The target was the SANTA domain of Protein EMBRYO DEFECTIVE 1674 from Arabidopsis thaliana.

Target sequence: VTLSDWWLTKKGKDLCIKGFESNGASGVRLFSSGTISKRHESTTLEAIDGITISINGFINRSRCLENGISIEVCNRFRLGFPYDWEDY

Starting minibinder: SENLTPSEREQYVALVEAVKEGPEFDQIRNAYRQMSPNLRKVVMKFLFSYFKKKGELKEFKKKVLN

Predicted starting complex, target first:
């Protein structure tokens, strides 16, 4: 799954990604991941259900803030997931 | 370099802001590789100057350009 205009959501300690997946000619749709369990690269993540998520572009800071993600986290994840992503 | 589209200009500003927050080199590399060729030229001028001033140009070249 490849997402653009993506942002983070948090449920307790569980970190999830939301974003827009292009659906071919029918436009875009909102995608919401399960809990992220693994970072393959800064822009390639894996959810606990085994789905691989590729993120394109910079984090959507406004949507992160609307979802209770601190500005510090938004700044650290701006270009993708940092190596120490689990510490946030 | 000089004639960025509005979208490219927004990406340039976002990159400059993000780099000042101290991201890892692989984050910079992955972002750079997603950019258009024209935007990459403009961004590279900034990155060279920025990391040269910080004394990190050699490591930047090694991890981002290779």
């Amino acid at each position: 799954v490849t997402l653009s205009d993506w942002w983070l959501t948090k449920k307790g300690k569980d970190l999830c990604i939301k974003g827009f997946e292009s659906n071919g000619a029918s436009g875009v749709r909102l995608f919401s991941s399960g809990t992220i369990s693994k970072r393959h690269e800064s822009t390639t993540l894996e959810a606990i259900d085994g789905i691989t998520i590729s993120i394109n572009g910079f984090i959507n800071r406004s949507r992160c803030l609307e979802n209770g993600i601190s500005i510090e986290v938004c700044n650290r994840f701006r270009l993708g997931f940092p190596y120490d992503w689990e510490d946030y | 370099s000089e004639n960025l589209t509005p979208s490219e200009r927004e990406q340039y500003v976002a990159l400059v802001e993000a780099v000042k927050e101290g991201p890892e080199f692989d984050q910079i590399r992955n972002a750079y590789r997603q950019m258009s060729p024209n935007l990459r030229k403009v961004v590279m001028k900034f990155l060279f100057s920025y990391f040269k001033k910080k004394g990190e140009l050699k490591e930047f070249k090694k991890k981002v350009l290779n």

All the structures and binding effects that follow were predicted by computer, and none was measured in an experiment.

## Step 1: A18E and Q27M

We began with two binder mutations, A18E and Q27M. A18, in helix 1, rested against target R78 and L79. Q27, in helix 2, lay against target S42, L79 and P82 and hydrogen-bonded to the backbone of G80.

The pair was predicted to be harmful, so the starting design remained our baseline, the best design so far. The mutant could not be placed reliably on the target. A charge beside the hydrophobic L79 or the loss of glutamine's amide could have been costly, but this step could not separate them.

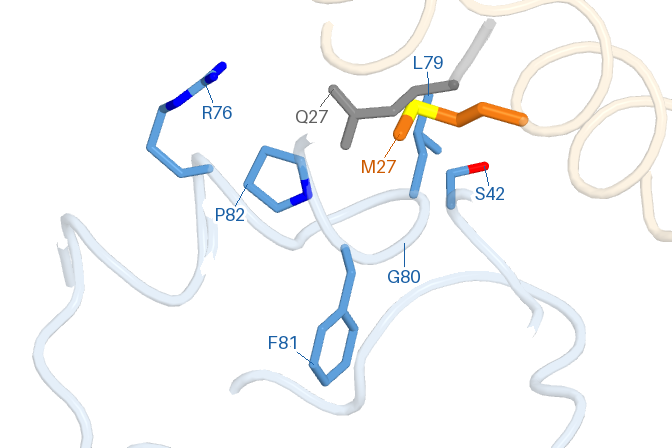
Binder mutation Q27M, with the old side chain in gray, the new one in orange, and target S42, R76, L79, G80, F81 and P82 in blue. Here and below, any dashes link polar atoms that lie close in one sampled model; the text goes by what most predictions agree on, which may be fewer bonds.

## Step 2: N3G

N3G removed a side chain from the loop near the binder's N terminus, where N3 had no lasting contact with the target.

This was predicted to be harmless, though no improvement, and the baseline stayed. Glycine made no lasting contact either. Some interactions elsewhere dropped away at no evident cost, including a salt bridge from binder E17 to target R61.

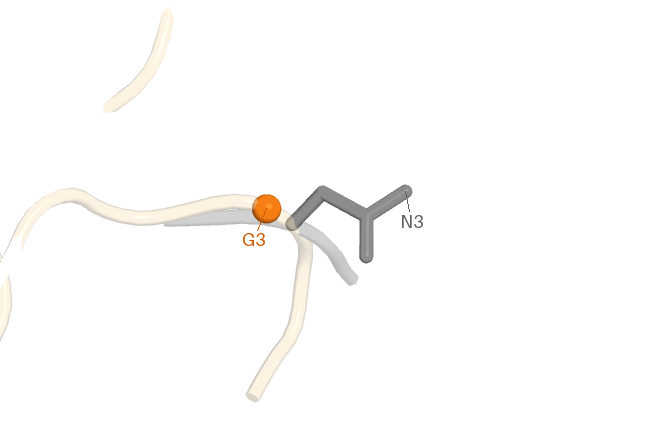
Binder mutation N3G, with no target residue near enough to be drawn.

## Step 3: E24I and A31L

Next came E24I with A31L. Binder E24, in the loop between helices 1 and 2, formed a salt bridge with target R39, leaned on P82 and Y83, and hydrogen-bonded to the Y83 backbone, near the similarly charged D84. Binder A31, in helix 2, only grazed target L79.

The prediction was that the combination was harmful, and it was dropped. No dependable bound arrangement emerged. Isoleucine cannot reproduce glutamate's polar interactions, and leucine may have crowded L79, so either could have been responsible.

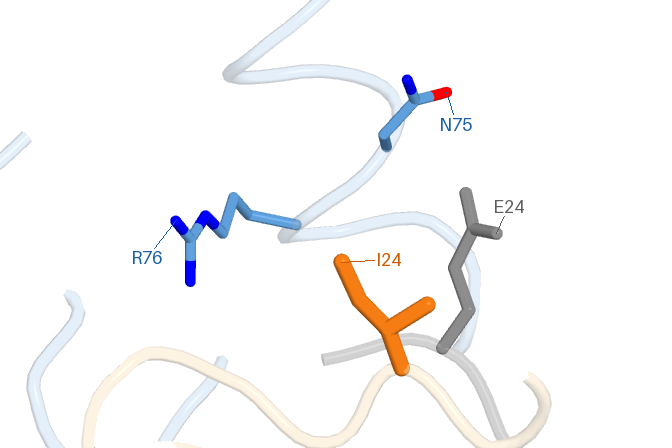
E24I, with the old binder laid onto the new pose, near target N75 and R76.

## Step 4: K58E

K58E reversed a charge in binder helix 4, at a lysine with no consistent target partner.

It came out as neutral in the prediction and was not kept. The mutant's placement was uncertain, so its contacts offered no explanation.

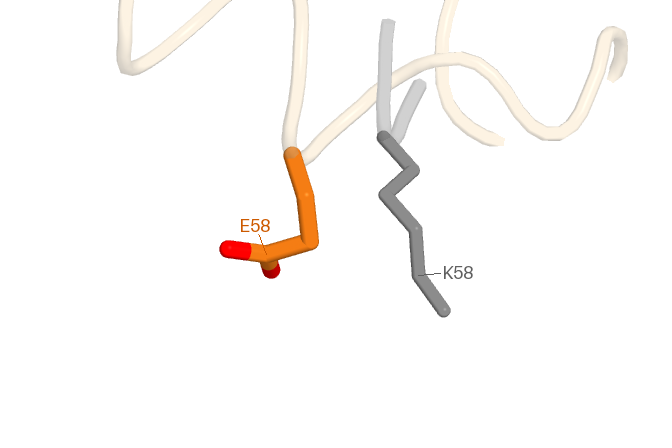
Binder mutation K58E, with no target residue within drawing range.

## Step 5: Q11F and E24V

This step combined Q11F with E24V. Binder Q11, in helix 1, sat against target F58, while E24 engaged target R39, P82 and Y83.

Together they were predicted to be harmful, and the baseline held. The new contacts could not be read with confidence. As in step 3, a branched hydrophobic residue had replaced the acid at position 24, which cast suspicion on that loss, although each time a second mutation came along.

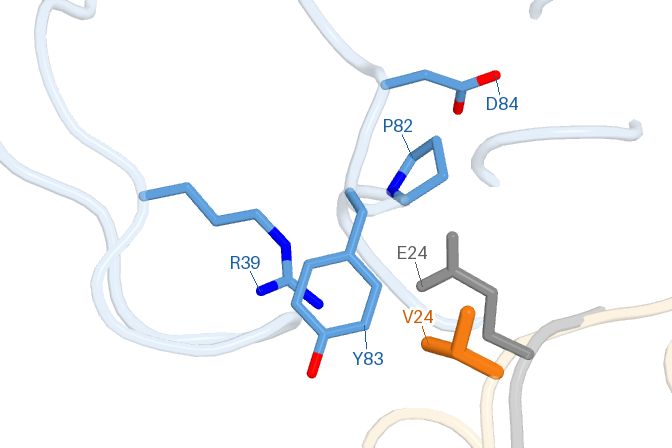
Binder mutation E24V beside target R39, P82, Y83 and D84.

## Step 6: A14I

A14I enlarged an alanine in binder helix 1 that touched target F58.

The mutation was predicted to be very helpful, and it became part of the baseline. Isoleucine still met F58, and its larger hydrocarbon side chain probably covered the aromatic ring better than a methyl group could. Elsewhere, binder A31 settled against target L79, while binder E17 lost its salt bridge to target R61.

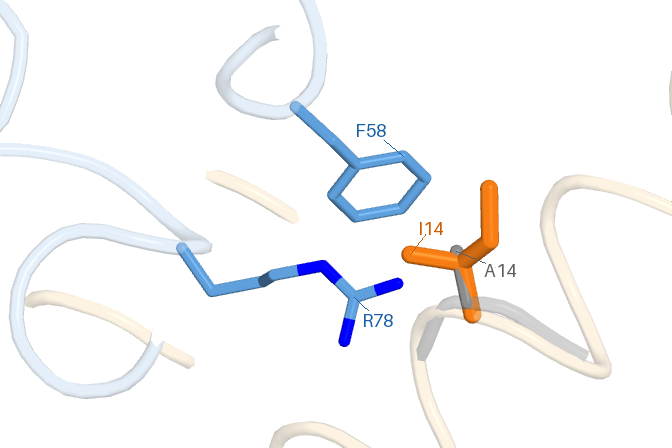
Binder mutation A14I with target F58 and R78.

## Step 7: P23A

With I14 in place, P23A changed a proline in the binder loop before helix 2, where it had rested on target L79.

Alanine was predicted to be helpful here and was carried forward. It only brushed target R76 and L79, and the contacts of binder A18 with target R78 and binder Q27 with target P82 disappeared. These losses did not explain the gain; perhaps removing the rigid proline let the loop settle more comfortably.

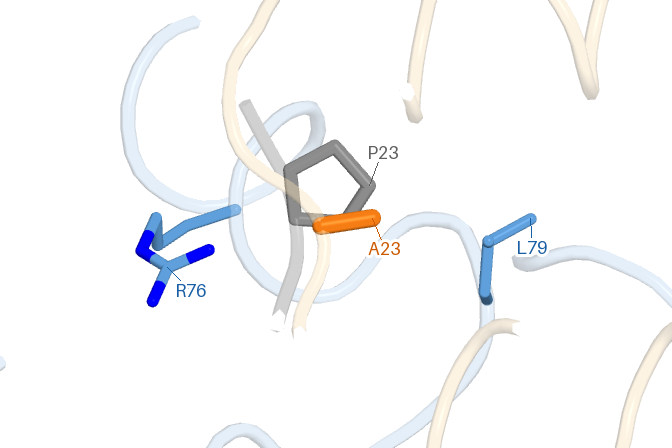
Binder mutation P23A near target R76 and L79.

## Step 8: I28M

I28M altered a residue in binder helix 2 that made only glancing contact with target L79.

The change was predicted to be harmful, so isoleucine stayed. Methionine touched L79 just as lightly, but binder A31 came away from that leucine. Binder E24 lost a salt bridge it had by then formed with target R76, and binder D26 approached the like charge of target E41. The change in shape may have shifted how helix 2 sat.

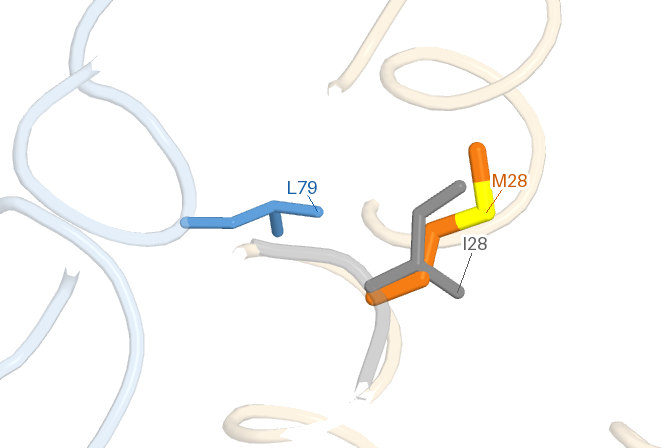
Binder mutation I28M next to target L79.

## Step 9: N30Q

N30Q lengthened an amide side chain in binder helix 2 by one methylene. The asparagine had hydrogen-bonded to target E41, S42 and T43, and also lay against T43.

Predicted to be helpful, this mutation joined the baseline. Glutamine retained the bond to E41 and the packing against T43, but gave up the bonds to S42 and T43. Binder Q27 regained target P82, while binder R29 lost a salt bridge to target E41. The longer reach may have eased the fit of the helix against this target loop.

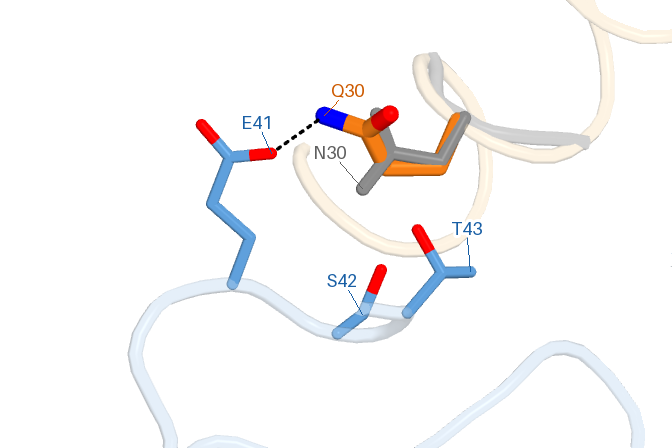
Binder mutation N30Q with target E41, S42 and T43.

## Step 10: A23P and Q27M

Here A23P restored the loop proline, alongside Q27M. Binder A23 had skimmed target R76 and L79. Q27 had nestled among target S42, L79 and P82, hydrogen-bonding to the backbones of R76 and G80.

This pair was predicted to be very harmful and was discarded. Proline returned to L79, and methionine lay against target S42, L79, G80, F81 and P82, but without glutamine's hydrogen bonds. Broad packing apparently did not compensate, though undoing the helpful P23A could also have contributed.

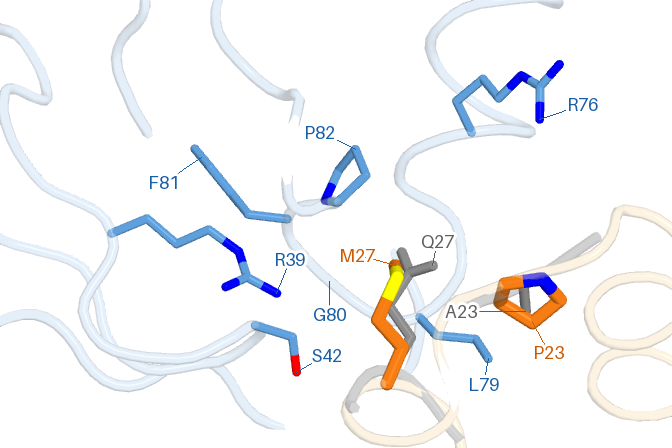
Binder mutations Q27M and A23P among target R39, S42, R76, L79, G80, F81 and P82.

## Step 11: Q27S

Q27S put a small polar residue in place of the binder glutamine that reached the target backbone at R76 and G80.

The predicted effect was strongly harmful, leaving the baseline unchanged. No trustworthy pose was found. Serine can form hydrogen bonds, but it was probably too short to reach those backbone groups or fill the space beside target L79 and P82.

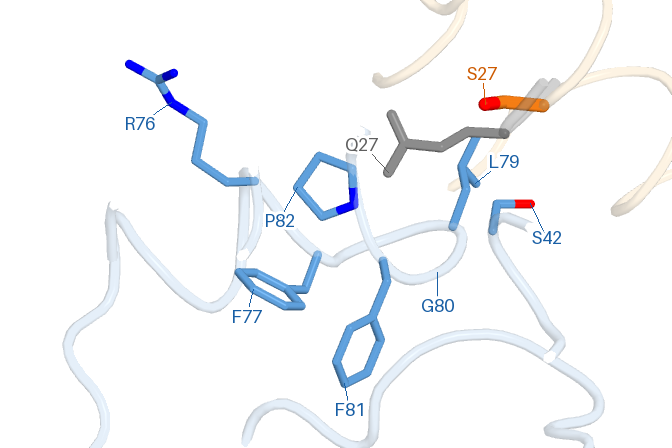
Binder mutation Q27S with target residues including S42, R76, L79, G80 and P82.

## Step 12: Q27M

Q27M then came alone, replacing the same binder glutamine between target S42, L79 and P82.

By itself it was predicted to be very harmful, and Q27 stayed. Methionine contacted target L79, G80 and P82 without bonding to the backbone, and binder E24 lost its salt bridge to target R76. New contacts elsewhere, including a salt bridge from binder E21 to target R78, did not make up the difference. Taken with serine, this suggested that position 27 needed both length and a polar tip.

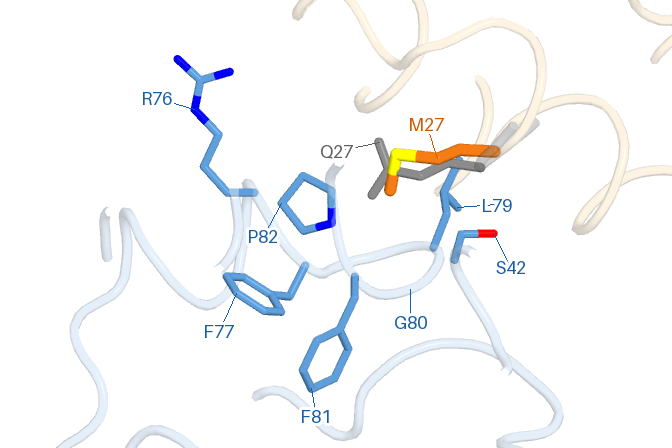
Binder mutation Q27M amid target S42, R76, F77, L79, G80, F81 and P82.

## Step 13: A18S and Q34R

A18S was paired with Q34R. Binder A18 touched target L79, while Q34, in helix 2, lay against target N56 and hydrogen-bonded to the backbones of I55 and G57.

The two were predicted to be harmless but brought no gain, so the baseline stood. Serine kept the L79 contact. Arginine lay against target T43 and N56 and hydrogen-bonded to them, keeping the I55 backbone bond but losing G57. One polar network seemed to have been traded for another, although opposing effects of the mutations could not be excluded.

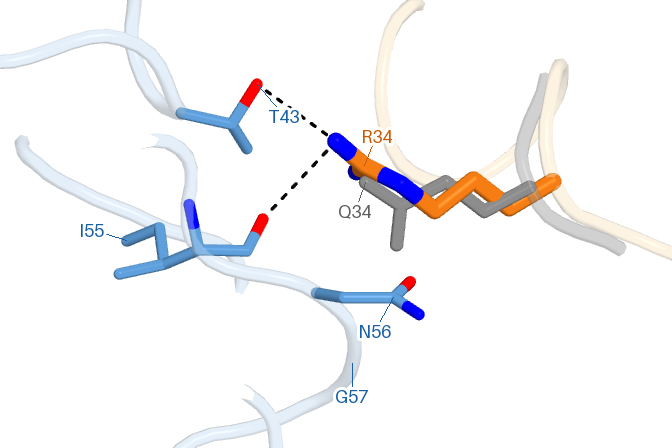
Binder mutation Q34R with target T43, I55, N56 and G57.

## Step 14: E24W

E24W brought a bulky aromatic residue into the binder loop. In this baseline, E24 lay against target R76, P82 and Y83, with a salt bridge to R76 and a hydrogen bond to the Y83 backbone.

Tryptophan was predicted to be highly harmful and was not retained. It still touched P82 and Y83, but the salt bridge and backbone bond were gone, as were the hydrogen bonds from binder D26 to target S42. Hydrophobic bulk was apparently a poor substitute for the carboxylate.

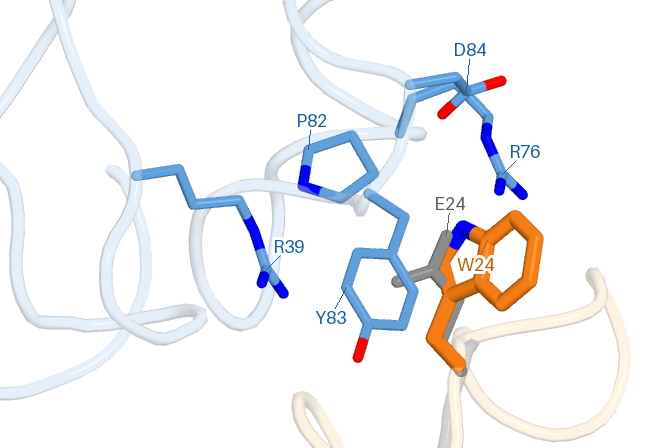
Binder mutation E24W near target R39, R76, P82, Y83 and D84.

## Step 15: E24D

E24D shortened that same binder side chain, which engaged target R76, P82 and Y83, while preserving its charge.

This was predicted to be harmless, with no advantage, and glutamate remained. Aspartate held only the hydrogen bond to the Y83 backbone. Since tryptophan had lost that bond while keeping some packing, an acid able to bond there seemed more important than the packing or the R76 salt bridge.

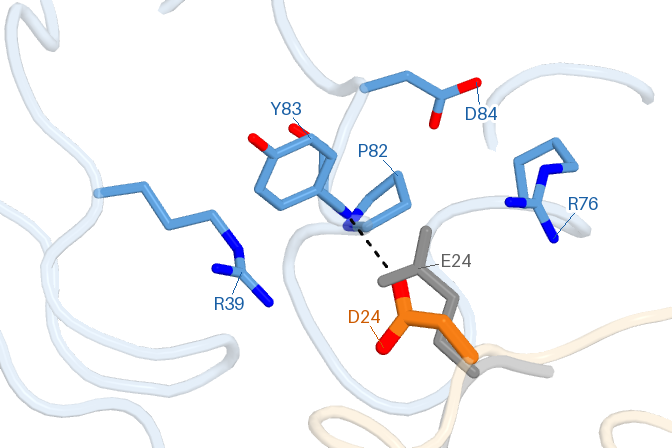
Binder mutation E24D beside target R39, R76, P82, Y83 and D84.

## Step 16: A18S and F60A

A18S appeared again, now with F60A. Binder A18 rested on target L79, whereas F60, in helix 4, had no persistent contact with the target.

The combination was predicted to be slightly helpful and became the baseline. Serine stayed against L79, and A60 found no steady partner. The contacts did not account for the small gain, and neither mutation had been tried alone.

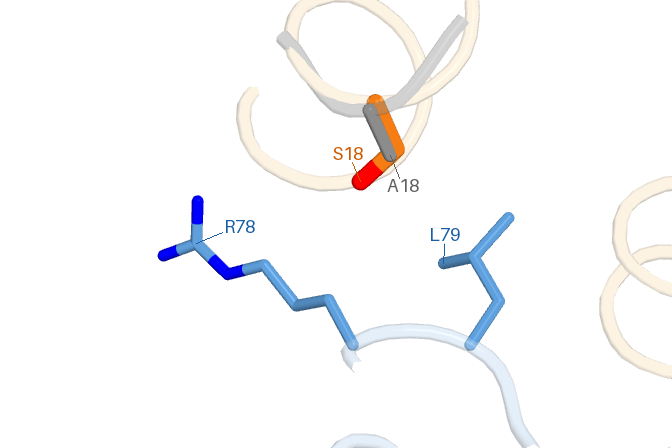
Binder mutation A18S with target R78 and L79.

## The resulting design and its lessons

The best design carried A14I, A18S, P23A, N30Q and F60A. It was predicted to be far better than the start, with a confidently modelled interface.

Final sequence: SENLTPSEREQYVILVESVKEGAEFDQIRQAYRQMSPNLRKVVMKFLFSYFKKKGELKEAKKKVLN

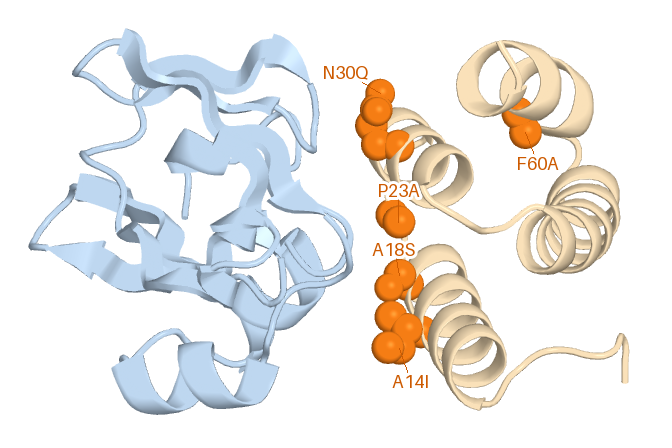
The final complex, with the target in pale blue, the binder in pale orange, and side chains that differ from the start as orange spheres.

The predictions favored a binder that covered the target's hydrophobic side chains while hydrogen-bonding to the backbone nearby. Target F58 was best met by a larger hydrophobic residue, isoleucine rather than alanine, at binder position 14. Around target L79, the favored design had small residues at binder positions 18, 23 and 31, with alanine preferred to proline at 23.

On the polar side of the binder, the predictions favored glutamine at 27 to reach the backbone of target R76 and G80, an acid at 24 for the backbone of target Y83, and glutamine over asparagine at 30 beside target E41 and T43. Binder E17 and D26 paired with target R78 and R39, respectively, but were never varied, and position 34 appeared to tolerate another long polar side chain. The changes to avoid, by these predictions, were hydrophobic replacements at 24 or 27, a short side chain at 27, and methionine in place of isoleucine at 28.